# Side-chain changes in a minibinder against a Solimonas PqqD family protein

The starting design is a 72-residue minibinder that sits against a PqqD family protein from Solimonas.

Target: MNASPQTPAFKASLAKGVTLTRIEGKSVLFSTRTGESYGLNDIGAEMLAKLFAADSLQAAKQIGAEYNAPEAEIHQDLAELVGELAGLKLVEVRK

Starting binder: DNIFFNGGWVLVDEEFLKELSPEERELVEELRRAVEKLKKEDSEENLREVFRLIAELMKYGFEPFPLRWKRR

Predicted starting complex, target first:
Amino acid sequence: MNASPQTPAFKASLAKGVTLTRIEGKSVLFSTRTGESYGLNDIGAEMLAKLFAADSLQAAKQIGAEYNAPEAEIHQDLAELVGELAGLKLVEVRK
Amino acid sequence: DNIFFNGGWVLVDEEFLKELSPEERELVEELRRAVEKLKKEDSEENLREVFRLIAELMKYGFEPFPLRWKRR
């Protein structure tokens, strides 16, 4: 996924066999395929939740409004997070 | 001290297991078996058991590998 400063919106969802859940007060991504667990901080989990419920631009707008931060910076952070997760086969990206 | 990053719940390395307390080793072995069972039968019950065991290990101070994000 090429998430340049351009503004193409993207959508994402959990990859097959991947679960995002809360365990002991932390957000955890778990892959049935690998048996691996990954922790997410609160802002990362919120970013994914808003992205999964809408799209990258809507998520960036909502996060930016909540934290009084520039939408373009949030969108870039989303793209970087999702790129990392896609590289780990934890999410799938769609246009 | 994230010693189970690469799926440590399923590690069978005898060297790793020797460094754990008896209680911790039992939990790791249970998690390994629960994950293997889930891989063979992908059911909600089996998934809940995996998460229960992850929670128990977290109470012992184990932690899933934290994904670093650039901003809060």

Residues are the binder's unless marked as the target's. Helices 2 and 3 cover a target patch around F30, T32 and I23, and E63 forms a salt bridge with target K26. F65 and L67 make backbone hydrogen bonds with target G39. Beyond them, W69 rests on target I43, M47 and D77, and R71 pairs with target E73 and D77.

Every structure and binding outcome here is computed, not measured. Each round alters the incumbent, the best design so far, and is compared with it.

## Round 1: L47->F

The L47->F variant has lower predicted affinity than the incumbent. In helix 3, phenylalanine keeps leucine's contact with target F30 and adds target T32. V35 gains target G35, but F51 loses target T19. The rigid ring may fit less comfortably than leucine, despite touching more.

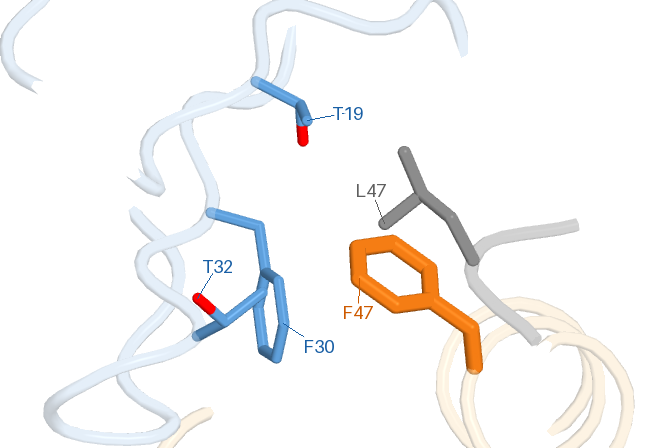
L47->F near target T19, F30 and T32, with the old side chain gray, the new one orange and target residues blue. The close-ups each come from a single predicted structure, whose polar contacts are dashed; the text counts only contacts that most of the models share.

## Round 2: F51->L/A55->N

The predicted effect of F51->L/A55->N on affinity is strongly detrimental. F51 had spanned target T19, T21, I23 and F30, while A55 met target E24. The variant has no reliable placement. Leucine's shorter reach or asparagine's weaker helix preference could contribute, but the two cannot be separated.

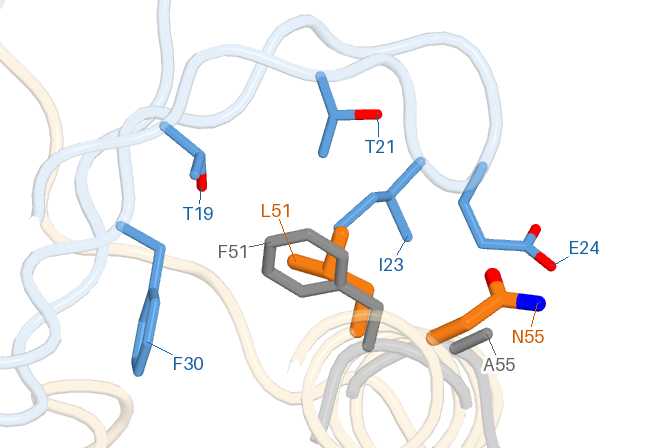
F51->L/A55->N with target T19, T21, I23, E24 and F30.

## Round 3: D1->S/F5->Y/L38->A/D42->P

D1->S/F5->Y/L38->A/D42->P is modelled as favorable for binding and becomes the incumbent. The pose shifts, and loop residue P42 meets target T32, where aspartate had no stable contact. A38 gives up target F30 and only grazes target T32, position 5 loses target Y38, and position 1 stays free. K39 gains target T34 and F65 gains target Y38. Less bulk and a stiffer loop may help helix 2 settle, though no change is isolated.

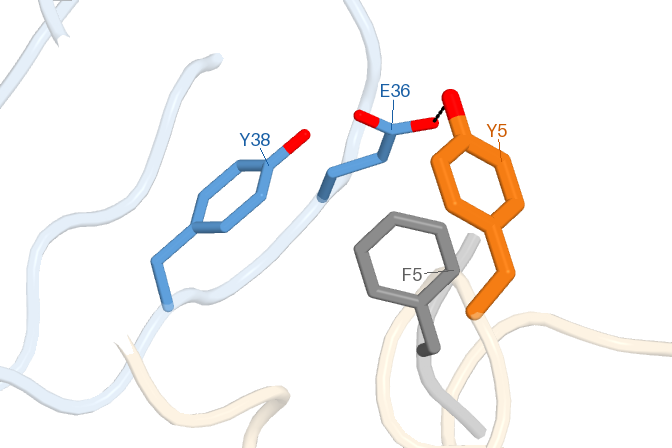
F5->Y with target E36 and Y38.

## Round 4: Y5->F/K39->A/A55->I/K59->H

With Y5->F/K39->A/A55->I/K59->H, the predicted interaction is severely undermined, and no dependable pose emerges. Y5 had been free, and A55 only brushed target I23 and E24. K39 had lain along target T32, T34 and G35, and K59 against target E24. Losing these long lysines is a plausible cause, as is a branched isoleucine in helix 3.

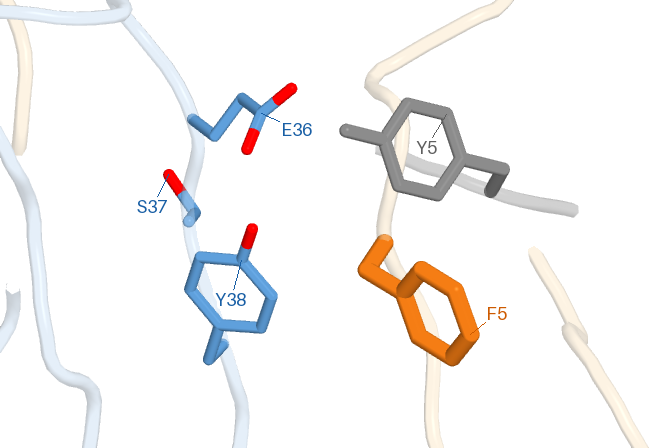
Y5->F, laid onto the earlier design's pose, with target E36, S37 and Y38.

## Round 5: K59->E

One would expect the K59->E variant to bind more weakly than the incumbent. Lysine in helix 3 rests against target E24. Glutamate puts a negative charge beside that acid, and the pose shifts, which suggests repulsion.

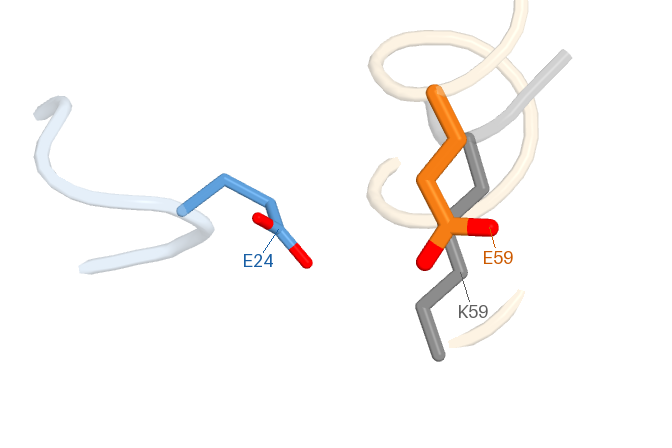
K59->E with target E24.

## Round 6: A55->Y/P64->Q/F65->K/W69->H

Predicted affinity is lower for A55->Y/P64->Q/F65->K/W69->H. The binder takes a different pose, with Y55 reaching target K26 and the other changed residues detached. Lost are P64's contacts with target V28, S37 and Y38, F65's backbone hydrogen bonds to target S37 and G39, and W69's contact with target L81. The more polar replacements probably hold this stretch less well.

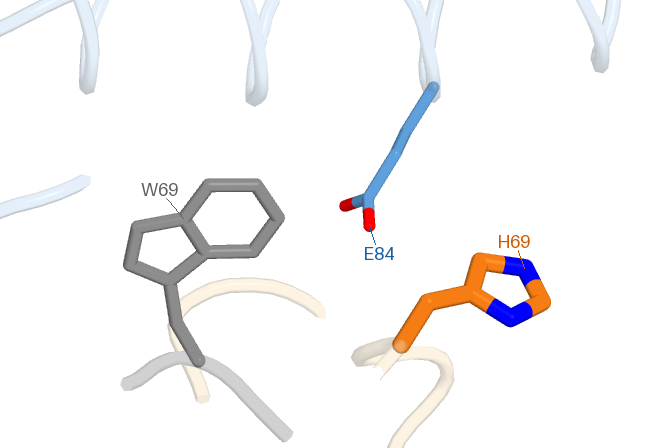
W69->H, with the old binder laid onto the new pose, near target E84.

## Round 7: I3->V/L67->I/W69->E/K70->V

The computed effect of I3->V/L67->I/W69->E/K70->V is beneficial, and all four changes are carried forward. In a shifted pose, I67 retains leucine's contacts with target Y38, G39 and L40 and adds target L85. E69 leaves target L81, which V70 now covers, while position 3 remains free. Isoleucine and valine suit strands and greasy surfaces, which may explain the joint gain.

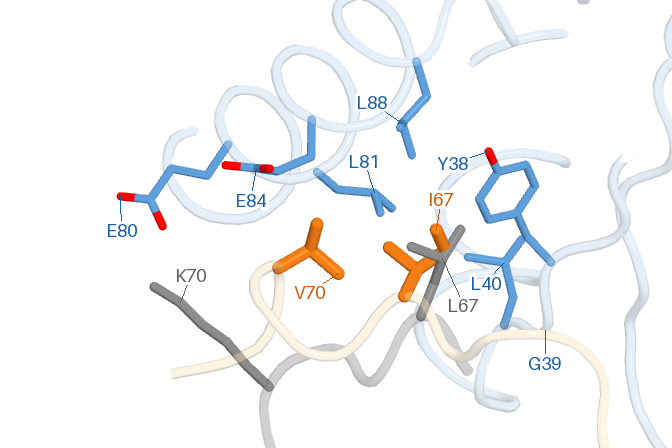
L67->I/K70->V with target Y38, G39, L40, E80, L81, E84 and L88.

## Round 8: F51->L/K59->E/E63->N/E69->D

F51->L/K59->E/E63->N/E69->D is predicted to be highly unfavorable for binding, with no convincing pose. It shrinks the side chain on target T21, I23 and F30, restores the acid beside target E24, and removes the charge paired with target K26. E69 had no stable contact. Only K59->E has been tested alone, so the others' share is unknown.

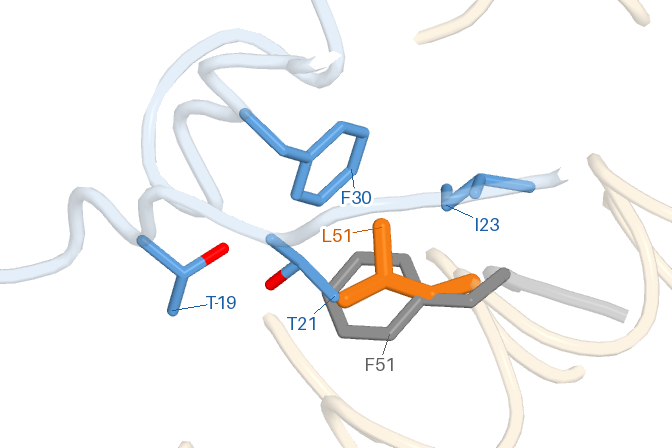
F51->L with target T19, T21, I23 and F30.

## Round 9: N6->R/L47->H/I54->A/F65->Y

N6->R/L47->H/I54->A/F65->Y greatly weakens the modelled interaction, leaving the placement uncertain. N6 had hydrogen-bonded to the backbone of target G35, L47 had met target F30, and I54 target I23. F65 had lain on target Y38, its backbone bonded to target S37 and G39. Reduced hydrophobic cover from helix 3 is one possible cause among several.

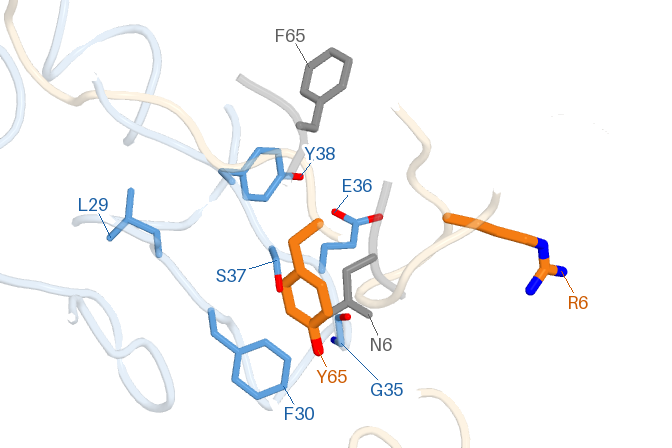
F65->Y/N6->R, laid onto the earlier design's pose, with target L29, F30, G35, E36, S37 and Y38.

## Round 10: R68->I

The R68->I variant is expected to bind more tightly and replaces the incumbent. Arginine had no lasting contact. Isoleucine sits against target Y38 and L40, and its backbone hydrogen-bonds to target G39 and N41. F65 gains target K26 and V28, and F51 regains target T19, although E63's salt bridge is among the contacts lost. A hydrophobic side chain here apparently lets strand 2 lie along the target's strand edge.

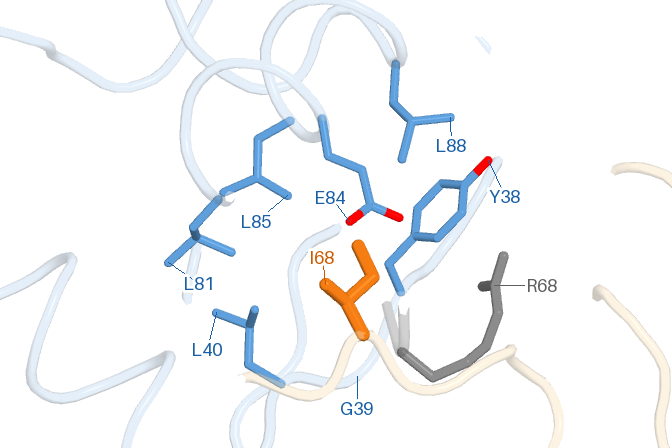
R68->I with target Y38, G39, L40, L81, E84, L85 and L88.

## Round 11: N6->D/I68->K/E69->W/V70->K

N6->D/I68->K/E69->W/V70->K gives much lower predicted affinity. The pose shifts, and K68 loses all of isoleucine's contacts. V70 had bonded to target N41 through its backbone and nestled among target I43, G44, M47 and L81, whereas K70 merely skims target E80. Position 69 trades target N41 for L81, and position 6 loses its faint contacts. Charged side chains at 68 and 70 probably suit this hydrophobic surface poorly.

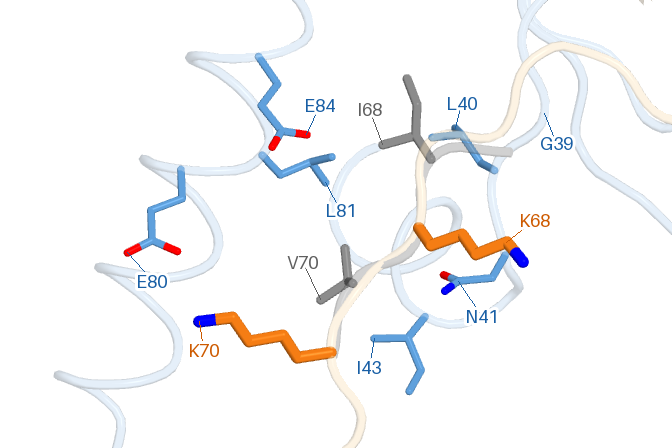
I68->K/V70->K with target G39, L40, N41, I43, E80, L81 and E84.

## Round 12: I68->R/V70->K

The expected effect of I68->R/V70->K on affinity is detrimental. R68 only grazes target E84, K70 detaches, and both lose their backbone hydrogen bonds. E63's salt bridge with target K26 returns in the shifted pose but does not compensate. Nearby target acids seem to offer these basic residues less than hydrophobic burial offers their predecessors.

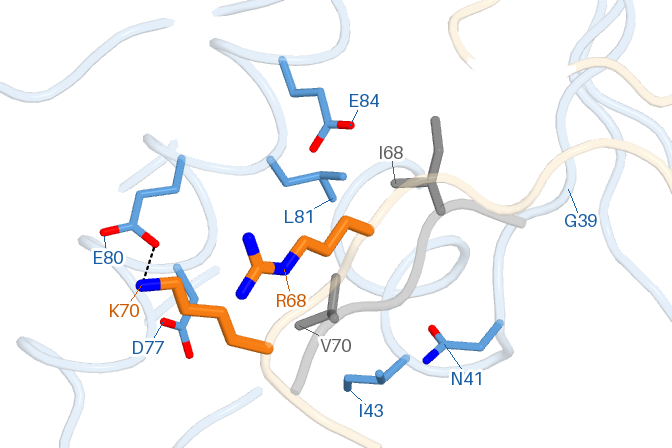
I68->R/V70->K with target G39, N41, I43, D77, E80, L81 and E84.

## Round 13: K37->R

K37->R is computed to be neutral for binding and is not kept. Neither side chain at this helix 2 position engages the target, and the charge is conserved.

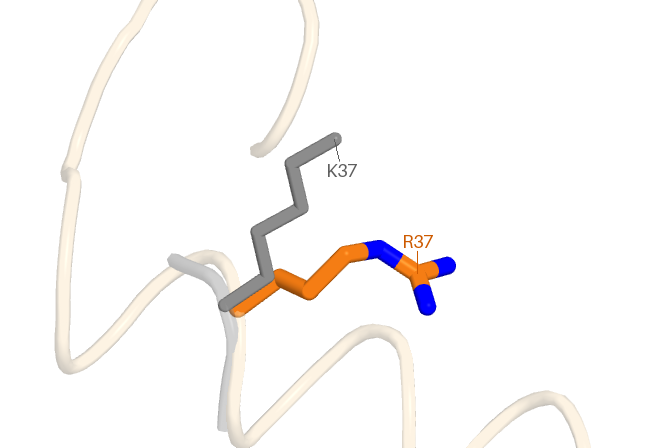
K37->R, with no target residue close enough to be drawn.

## Round 14: L17->V

L17->V leaves the predicted interaction essentially undisturbed, so the incumbent stays. This helix 1 position has no stable target contact either way. E63 regains its salt bridge with target K26, without evident benefit.

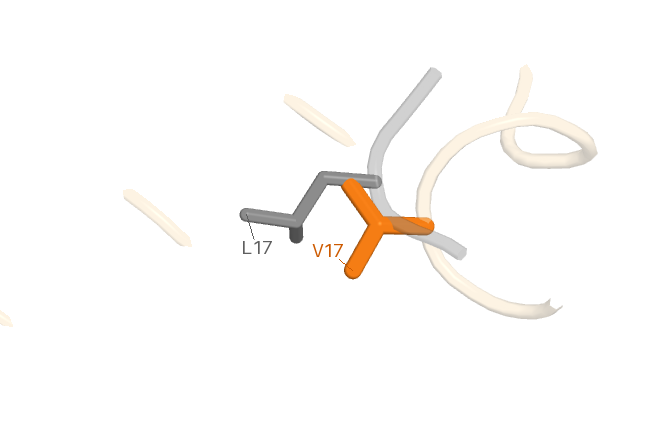
L17->V, with no target residue close enough to be drawn.

## Round 15: F51->K/I68->L

One would expect F51->K/I68->L to bind more tightly, and it becomes the incumbent. K51 gives up target F30 but still lies on target T21 and I23, and hydrogen-bonds to target T19 and T21. Lysine offers both a greasy stem and a polar tip. L68 keeps the backbone bonds to target G39 and N41, while its side chain moves from target Y38 and L40 to L81, E84 and L85. S1 and N2 gain hydrogen bonds to target E80 and D77, respectively. Either change could supply the gain.

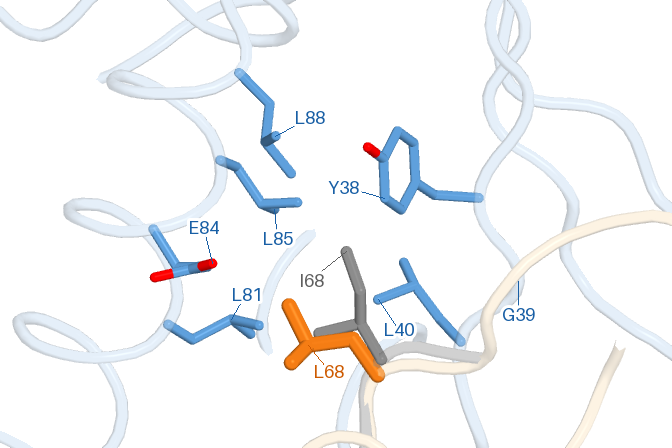
I68->L with target Y38, G39, L40, L81, E84, L85 and L88.

## Round 16: S1->G/A38->Y

For S1->G/A38->Y, predicted affinity is far lower. Glycine loses serine's hydrogen bond to target E80. Y38 adds target T32 to alanine's contact with target F30, but L47 loses target T32 and K51 its bond to target T19. The large ring may displace its neighbors, though the lost serine could also matter.

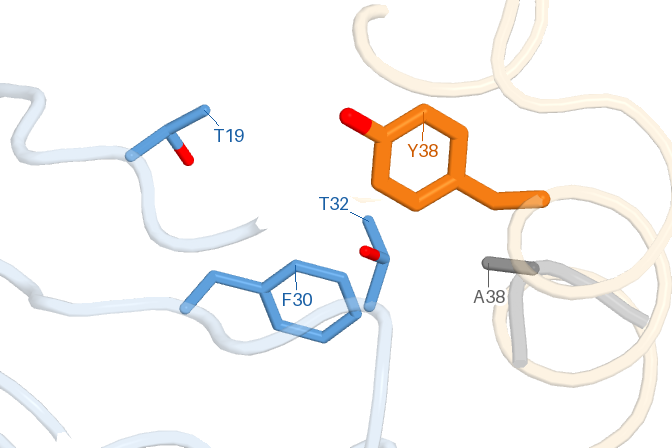
A38->Y with target T19, F30 and T32.

## Round 17: L47->H

The modelled effect of L47->H is strongly detrimental. Histidine keeps target T32, hydrogen-bonds to its backbone and adds target F30. K51 and L68 also gain contacts, while S1 and N2 lose target E80 and D77. Local contacts do not explain so large a drop, but burying a polar ring may be costly.

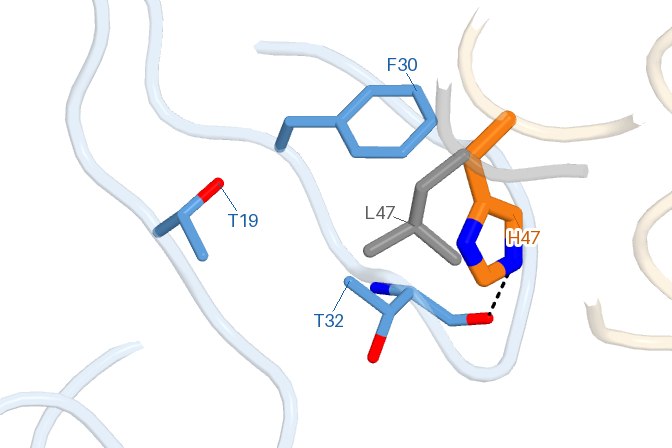
L47->H with target T19, F30 and T32.

## What the predictions favor

The best design overall comes from round 15 and retains the changes of rounds 3, 7 and 10, with position 68 updated to leucine. Its predicted binding is far better than the start's, and its interface is modelled with confidence.

Final binder: SNVFYNGGWVLVDEEFLKELSPEERELVEELRRAVEKAKKEPSEENLREVKRLIAELMKYGFEPFPILEVRR

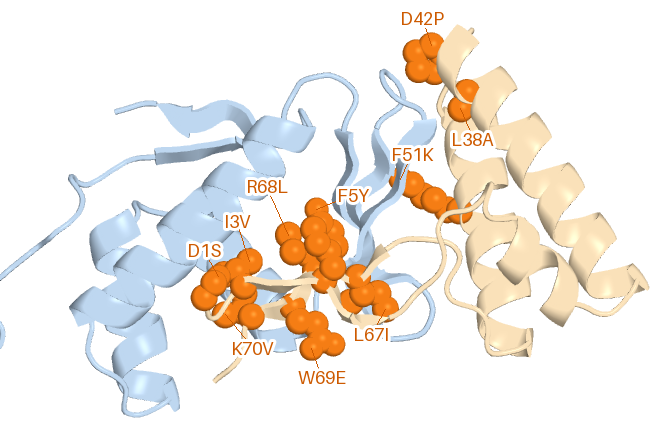
The whole final complex, with the target pale blue, the binder pale orange and side chains that differ from the start as orange spheres.

The predictions favor a binder strand that hydrogen-bonds through its backbone to target G39 and N41. It needs aliphatic side chains: leucine or isoleucine at 68, the only position where a lone change improved the prediction, and valine at 70, facing target I43, M47 and L81. F65 covers target V28 and Y38 nearby.

Around target F30 and T32, the favored arrangement is compact and nonpolar, with V35, A38, P42, L47 and V50. I54 and M58 cover target I23, and lysine at 51 can reach the hydroxyls of target T19 and T21. At the rim, K59 lies by target E24, E63 pairs with target K26, and R72, S1 and N2 meet the target's acids E73, D77 and E80, although most of these contacts were never tested singly.

The predictions disfavor basic residues at 68 and 70, an acid at 59, and phenylalanine or histidine at 47. Tyrosine at 38 and leucine at 51 are also suspect, but appeared only alongside other changes.